# Fitting a minibinder to the exposed strand of a PqqD family protein

An exposed β-strand poses a two-part chemical problem. Its backbone needs precisely aligned hydrogen-bond partners, while the greasy and charged side chains around it each need suitable neighbors. An 86-residue minibinder faced that problem on its target, a PqqD family protein from Thermaceae.

Target sequence: MYRAAKGLIETDLGEEMVLLNPLNSQMYSLNRTGRIVWQNLADPRRAEQELTRSYGLAPGQAEADIQRVLEQLLSRNLIEDV

Starting binder: MADDEAELSPSERENVRYVKRQAKRAIREFAEELRKHRSPDPDSLDDPIFEYDPPESEMVLAEIEDALGGPVASTEELARVLRRPD

Predicted structure:
């Protein structure tokens, strides 16, 4: 289970989301697919379901990509493993 | 000196909310302007995360300080204010 790191400034622009860590001045944008993963950090299974529905994917097709995105968010200190 | 354990007064909580609101406005304005020069694929699952360059993030922090009506003593002080819960 994951959650957003504390202290991030999250700004939702509709088609993308911007994350700013004011402690280290790191700033990132998530596109629409990254935003879906971000909004479902507590239950990544829901991210898989939403991506599958939104993009017409085969069942389970997005699973590896979601895990890769989560690992990238972890390595950048944007999320925490709870 | 930072006080990491103090409860916030009502006016301190309002100031934190104000600072966060101004930060979000500055971020939105800058990101929308920069997007005019980017051509991101909104649907890419292969490359869903874009990292801003350090000068770009520094410009955003400068815009936040300007929106607050003056410089904060340091980026660490600003970060400390912005990390406080709402």
């Amino acid at each position: 289970m994951y959650r957003a790191a504390k202290g991030l400034i999250e700004t939702d622009l509709g088609e993308e989301m911007v994350l700013l860590n004011p402690l280290n001045s790191q700033m990132y944008s998530l596109n629409r697919t990254g935003r879906i993963v971000w909004q479902n950090l507590a239950d990544p299974r829901r991210a898989e379901q939403e991506l599958t529905r939104s993009y017409g994917l085969a069942p389970g097709q997005a699973e590896a990509d979601i895990q890769r995105v989560l690992e990238q968010l972890l390595s950048r200190n944007l999320i925490e493993d709870v | 000196m930072a006080d990491d354990e103090a409860e916030l007064s009502p006016s301190e909580r309002e100031n934190v909310r104000y600072v966060k609101r101004q930060a979000k406005r500055a971020i939105r304005e800058f990101a929308e302007e920069l997007r005019k020069h980017r051509s991101p694929d909104p649907d890419s699952l292969d490359d869903p995360i874009f990292e801003y360059d350090p000068p770009e993030s520094e410009m955003v922090l400068a815009e936040i300080e300007d929106a607050l009506g003056g410089p904060v003593a340091s980026t660490e002080e600003l970060a400390r204010v912005l990390r406080r819960p709402d």

Every structure and binding outcome here was computed, and nothing was measured.

In the starting model, the binder's Phe50 and Tyr52 paired with the backbone of the target's Ser29 and Met27. Binder helix 1 lay across target Ile9, Val18 and Leu20, a loop reached toward target Asp65 and Arg68, and helices 2 and 3 flanked the target's turn around Pro22. A script made each candidate by mutating the template, meaning the best design so far.

## The helices and the turn around target Pro22

Checked in silico, L61Y/A79R looked like a wash. In binder helix 2, Tyr61 kept leucine's contact with target Ser25 but lost Leu20. In helix 3, Arg79 traded alanine's packing against target Pro22 and Leu23 for a hydrogen bond to Ser25. Gains and losses may have canceled, and the template stayed.

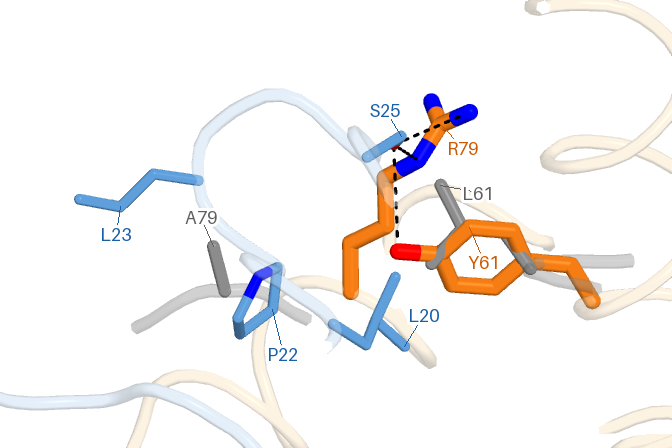
L61Y/A79R beside target Leu20, Pro22, Leu23 and Ser25, with old side chains gray, new ones orange and target residues blue. Throughout, dashed lines are the polar contacts of just the one model drawn; the description keeps to bonds found in a majority of the models.

I27K/R83K was expected to weaken the complex severely. The binder's Ile27 had nestled among target Ile9, Thr11, Val18 and Leu20, while its Arg83 had rested on target Gly7 and Leu23. The candidate could not be placed reliably. Burying lysine's charge in a greasy patch was a plausible cause, though neither mutation was tested alone.

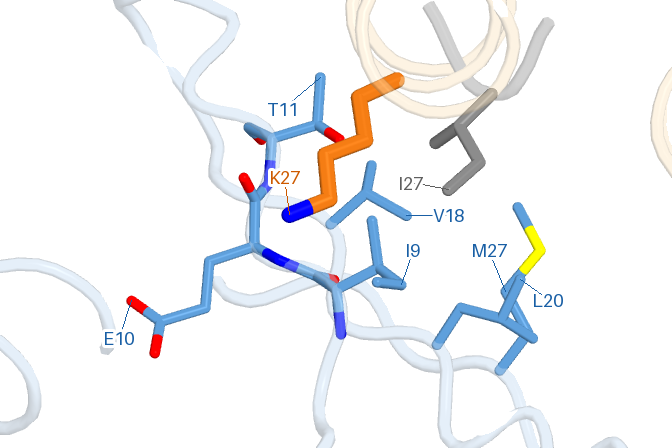
I27K laid onto the earlier design's pose, near target Ile9, Thr11, Val18 and Leu20.

Computationally, the binder carrying F50Y/A79R bound more favorably than the template, and replaced it. On the binder's strand, Tyr50 kept the backbone hydrogen bond with target Ser29. Binder Arg79 again reached target Ser25, this time retaining Pro22 while giving up Leu23. Arginine's long stem and polar tip can serve both roles, but this pair could not apportion the credit.

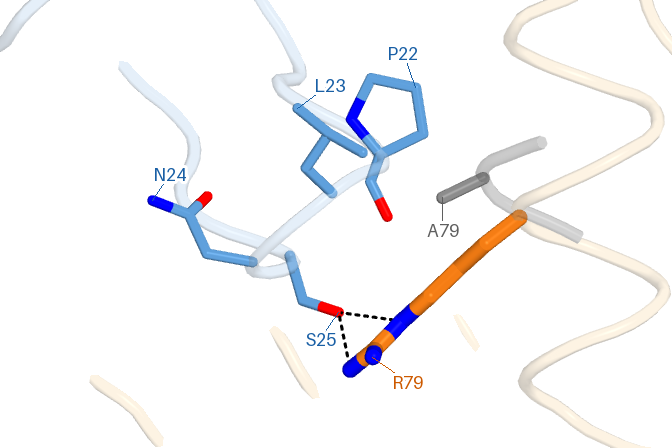
A79R beside target Pro22, Leu23, Asn24 and Ser25.

The binder with R35Q/L61A was predicted to fall far short of the new template. In helix 1, Gln35 reduced a salt bridge with target Glu16 to a hydrogen bond. Binder Leu61 had only grazed target Ser25, and alanine made no lasting contact. Weaker charge pairing, or poorer packing within the binder, could have contributed.

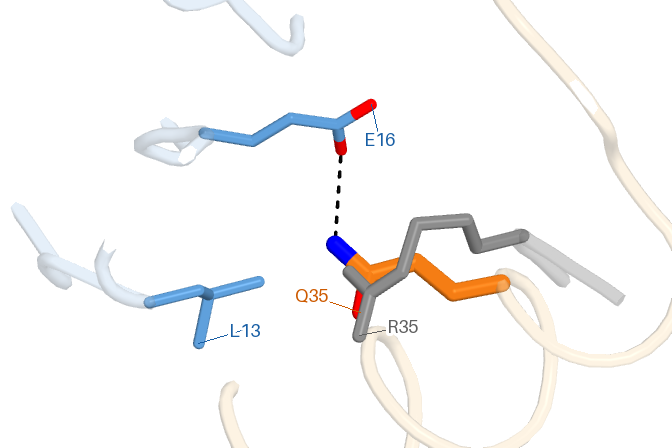
R35Q near target Leu13 and Glu16.

In silico, L61W/R79L looked like a downgrade. The binder's Trp61 spread over target Leu20, Pro22 and Ser25 and hydrogen-bonded to that serine. Binder Leu79 stayed against target Pro22 but could not supply arginine's bond to Ser25. The indole's wider footprint was evidently not enough to make the pair an improvement.

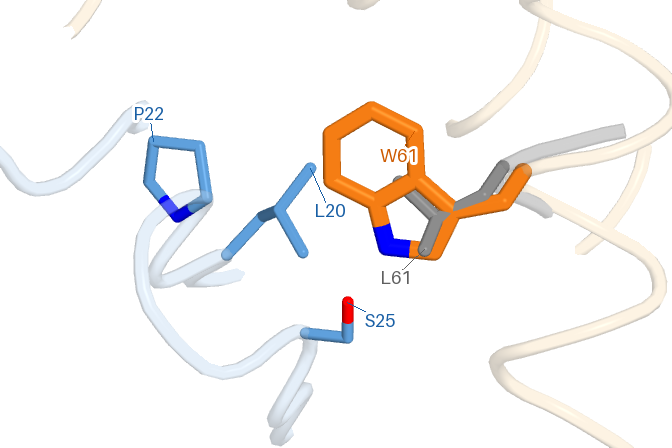
L61W with target Leu20, Pro22 and Ser25.

## Helix 1 and the binder's loops

A31R/D46E was expected to weaken the complex. Binder Ala31 had sat at the fringe of target Leu13, Glu16 and Val18; arginine packed against them and formed a salt bridge with Glu16. In the binder's loop, Glu46 kept a backbone hydrogen bond to target Arg68 but lost aspartate's salt bridge. The new bridge may have added little, since binder Arg35 and Arg38 already shared that target glutamate.

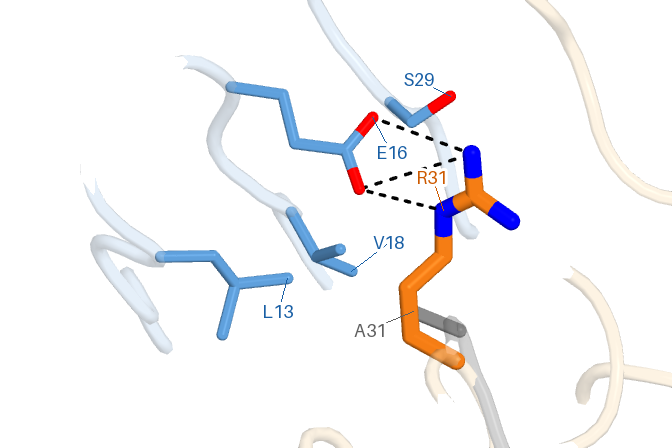
A31R among target Leu13, Glu16, Val18 and Ser29.

Computationally, the binder carrying I27E/A31V bound far less favorably than the template. Its Glu27 hydrogen-bonded to target Thr11 but abandoned isoleucine's contacts with Val18, Leu20 and Met27. Binder Val31 settled more closely on target Leu13 and Val18 than alanine had. Both signs of charge at position 27 had now accompanied large setbacks, suggesting a need for hydrocarbon there.

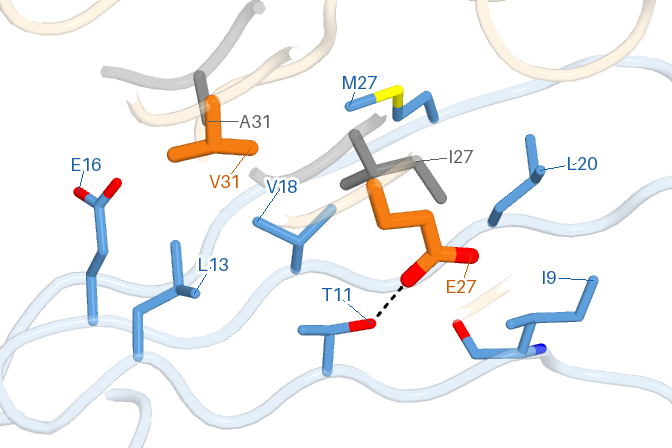
I27E/A31V with target Thr11, Leu13, Val18, Leu20 and Met27.

The binder with L45H/L82M underperformed the template in the predictions. Its loop residue Leu45 had leaned on target Thr33; histidine hydrogen-bonded to Thr33 and Asp65 and also reached Tyr55 and Leu57. In helix 3, Met82 kept target Ile9 but exchanged Pro22 for Gly7. Binder Ser44 lost its backbone bond to target Thr33, hinting that the loop paid a price to fit the ring.

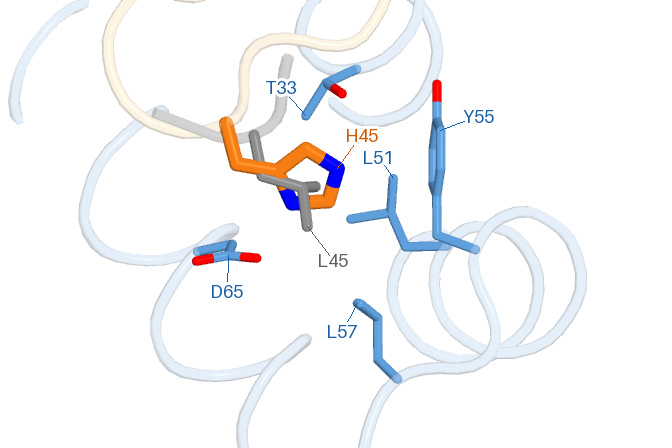
L45H among target Thr33, Tyr55, Leu57 and Asp65.

Checked in silico, Y52W/R79V came out as a downgrade. Just past the binder's strand, Trp52 preserved tyrosine's contacts with target Met27, Tyr28 and Ser29 and added Val18 and Gln26. Binder Val79 touched target Pro22 but could not bond to Ser25. That loss, shared with the earlier Leu79 candidate, offered one possible explanation.

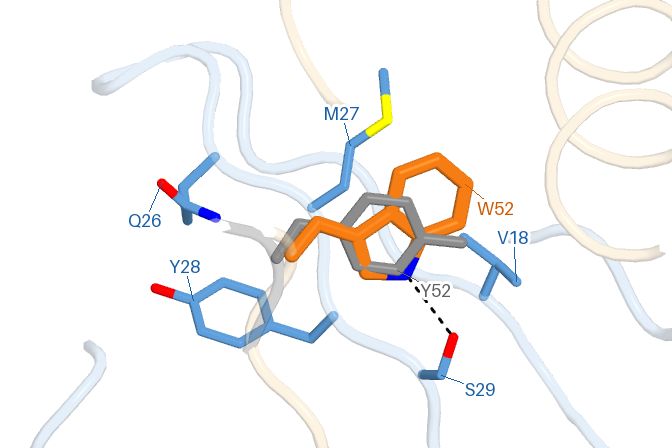
Y52W beside target Val18, Gln26, Met27, Tyr28 and Ser29.

K24R was expected to strengthen the complex, and it joined F50Y/A79R in the template. The helix 1 lysine had rested against target Ile9, whereas arginine hydrogen-bonded to the backbone of target Glu10. Its guanidinium group is well suited to an exposed carbonyl, which may explain the gain. Farther away, binder Leu45 regained contact with target Asp65.

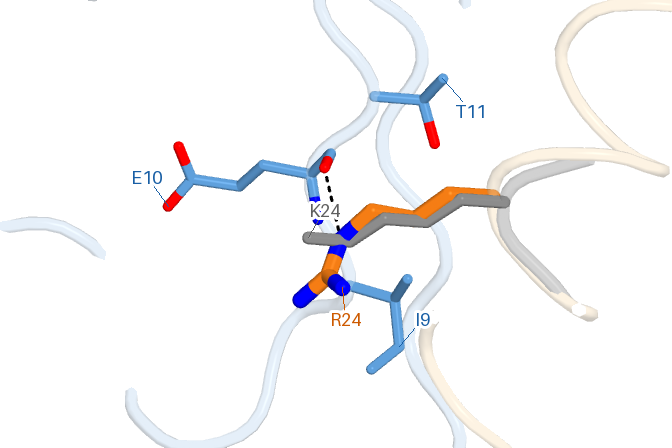
K24R near target Ile9, Glu10 and Thr11.

## The paired strand and the loop leading into it

Computationally, the binder carrying the reversion Y50F bound less favorably than the template. This single mutation isolated the tyrosine hydroxyl as useful. The contacts did not explain why: both residues made the backbone bond with target Ser29, and phenylalanine even added packing there.

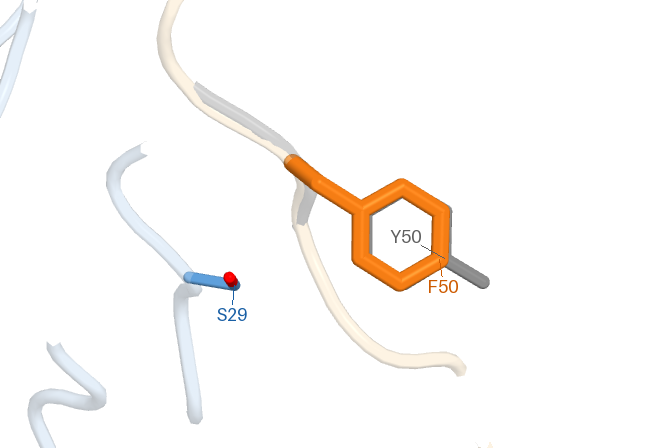
Y50F beside target Ser29.

The binder with P48R was predicted to roughly match the template, so proline stayed. Arginine preserved this loop position's backbone bond with target Asn31 and its packing on Val69, and added a salt bridge to Asp65. However, it also approached the positive target Arg68, which lost its bridge to binder Asp46. The electrostatic changes may have offset each other.

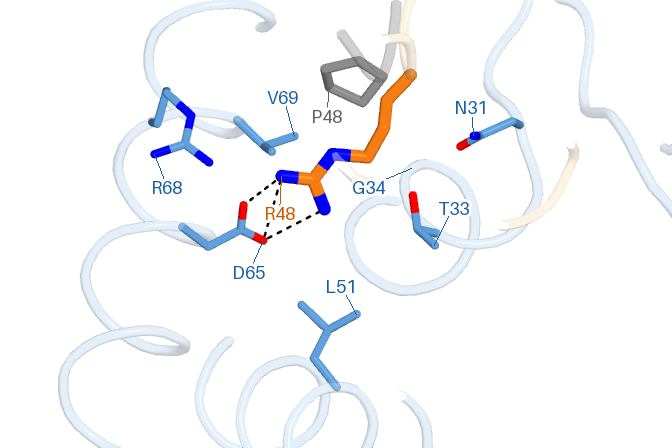
P48R among target Asn31, Asp65, Arg68 and Val69.

In silico, P42L/L45Y looked like a step down. Binder Pro42 had made backbone hydrogen bonds to target Asn31 and Arg32, while leucine merely brushed Glu16 and Asn31. Binder Tyr45 extended leucine's contacts with target Thr33 and Asp65 to Tyr55 and Leu57, and hydrogen-bonded to Asp65. The loop seemed to have gained side-chain contact at the expense of backbone anchoring.

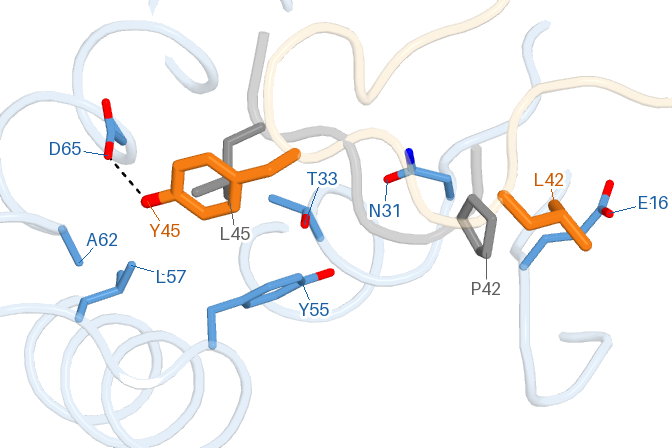
P42L/L45Y with target Glu16, Asn31, Thr33, Tyr55, Leu57 and Asp65.

L45Y/L61Y was expected to loosen the complex. The binder's Tyr45 again reached target Tyr55 and Leu57, and its Tyr61 covered target Leu20 and Ser25. Meanwhile, binder Asp43 lost its salt bridge to target Arg32 and its hydrogen bond to Tyr55, and binder Ser44 let go of target Thr33. A ring at position 45 may again have displaced its neighbors.

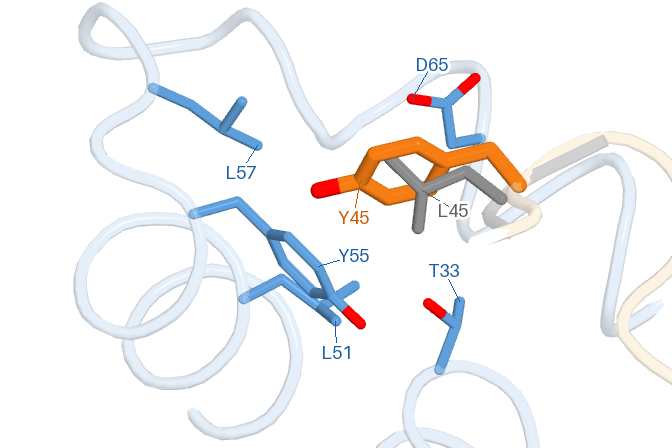
L45Y among target Thr33, Leu51, Tyr55, Leu57 and Asp65.

## Helices 2 and 3 and the charged rim

Computationally, the binder carrying V60M/R79V compared unfavorably with the template. In helix 2, Met60 lay against target Met27 just as valine had, finding no new partner. Binder Val79 kept target Pro22 but lost the bond to Ser25. This added to the case for arginine at 79, although every replacement had come with another mutation.

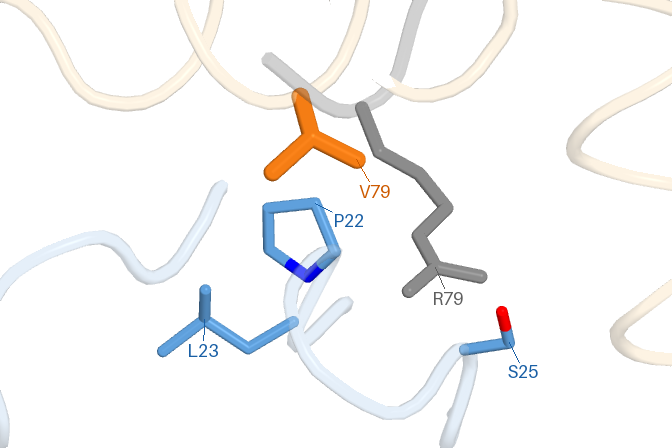
R79V beside target Pro22, Leu23 and Ser25.

The binder with L45R/E51Q was predicted to underperform the template. Its Arg45 formed a salt bridge with target Asp65, but on the strand, Gln51 gave up glutamate's bridge to target Arg76 for a hydrogen bond to Gln26. Binder Asp43 also lost its bond to target Tyr55. Either the missing charge or a disturbed loop could have outweighed the new pairing.

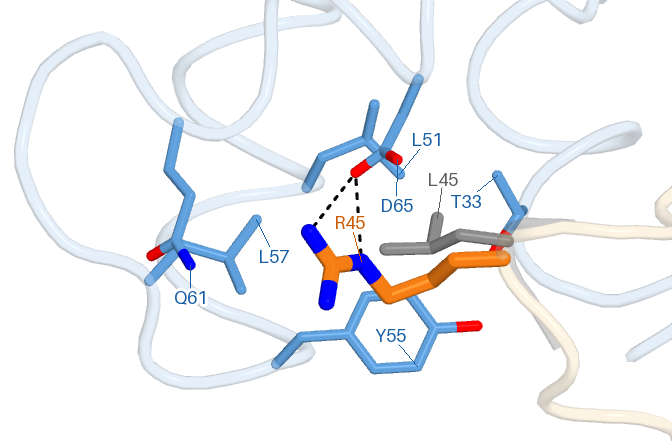
L45R near target Thr33, Tyr55, Leu57 and Asp65.

Checked in silico, D46Q/R83A looked like an upgrade, and both mutations entered the template. Binder Asp46 had paired with target Arg68 while sitting close to the negative Asp65. Neutral glutamine gave up the bridge, escaped the repulsion and bonded to target Arg68 through its backbone. In helix 3, Ala83 kept target Leu23 but released Pro22. Charge relief was a reasonable explanation, though either mutation could have been responsible.

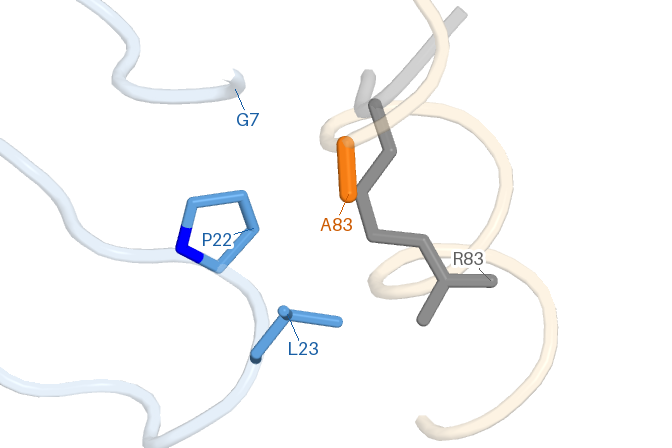
R83A beside target Gly7, Pro22 and Leu23.

## Side chains in and around the strand

P48F/E51Q was expected to weaken the complex sharply, and no dependable binding arrangement emerged. In the template, binder Pro48 had contacted target Asn31 and Val69, while binder Glu51 had engaged target Tyr28 and Arg76. Since flexible arginine had been tolerated at 48, a rigid phenyl ring may have been harder to fit, perhaps compounded by the lost charge at 51.

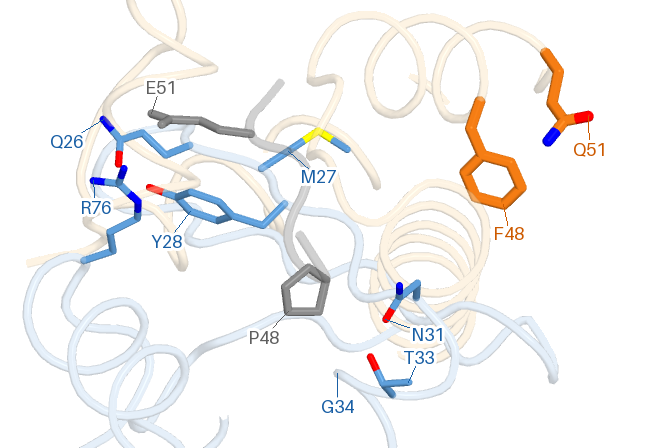
P48F/E51Q laid onto the earlier design's pose, near target Tyr28, Asn31, Thr33 and Arg76.

Computationally, the binder carrying R38M/Y50E bound less well than the template. In helix 1, Met38 lost the salt bridge to target Glu16 and found no stable substitute. Binder Glu50 maintained backbone pairing with target Ser29, but its neighbors Glu51 and Tyr52 lost their polar links to target Arg76 and Ser29, respectively. Both mutations could plausibly have contributed.

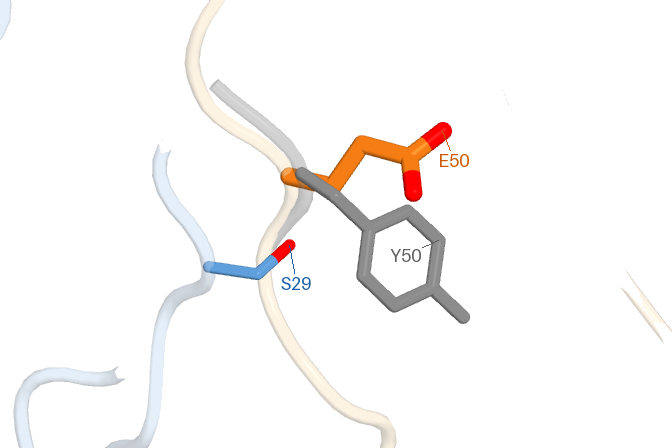
Y50E beside target Ser29.

## The whole interface

The best design carried K24R/D46Q/F50Y/A79R/R83A. It was predicted to bind far better than the starting binder, and its interface was modelled with confidence.

Final binder: MADDEAELSPSERENVRYVKRQARRAIREFAEELRKHRSPDPDSLQDPIYEYDPPESEMVLAEIEDALGGPVASTEELRRVLARPD

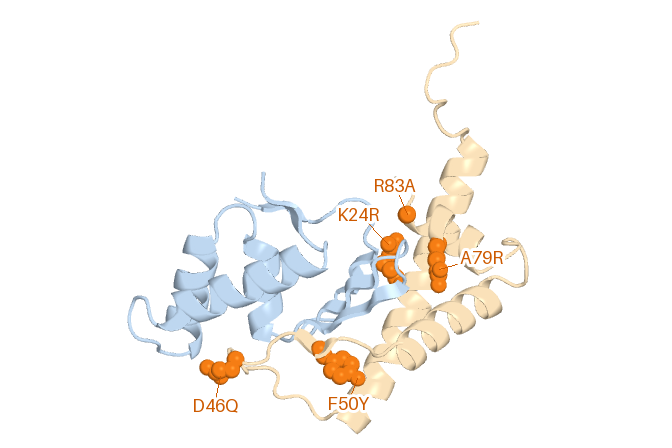
The final complex, with the target pale blue, the binder pale orange and side chains that differ from the start as orange spheres.

The predictions favored a binder that followed the target's backbone, hydrogen-bonding through positions 42, 48, 50 and 52. Tyrosine beat phenylalanine at binder position 50 and arginine beat lysine at 24, the only preferences isolated by single mutations. Hydrophobic support came from binder Ile27 on target Val18 and Leu20, and from the never-mutated binder Ile49 on target Tyr28, Leu30 and Leu73.

Around that center, the favored designs offered Arg35 and Arg38 to target Glu16, Asp43 to target Arg32, Glu51 to target Arg76, and Arg79 to target Pro22 and Ser25. Neutral glutamine at binder position 46 did well together with a small alanine at 83.

On the less certain evidence of paired mutations, the predictions argued against a charge at binder position 27, a phenyl ring at 48, bulkier replacements for Leu45, and removing the arginines at 35, 38 or 79. Larger side chains often touched more of this target without improving predicted binding, so the safer choices were those that left the backbone pairing and hydrophobic center intact.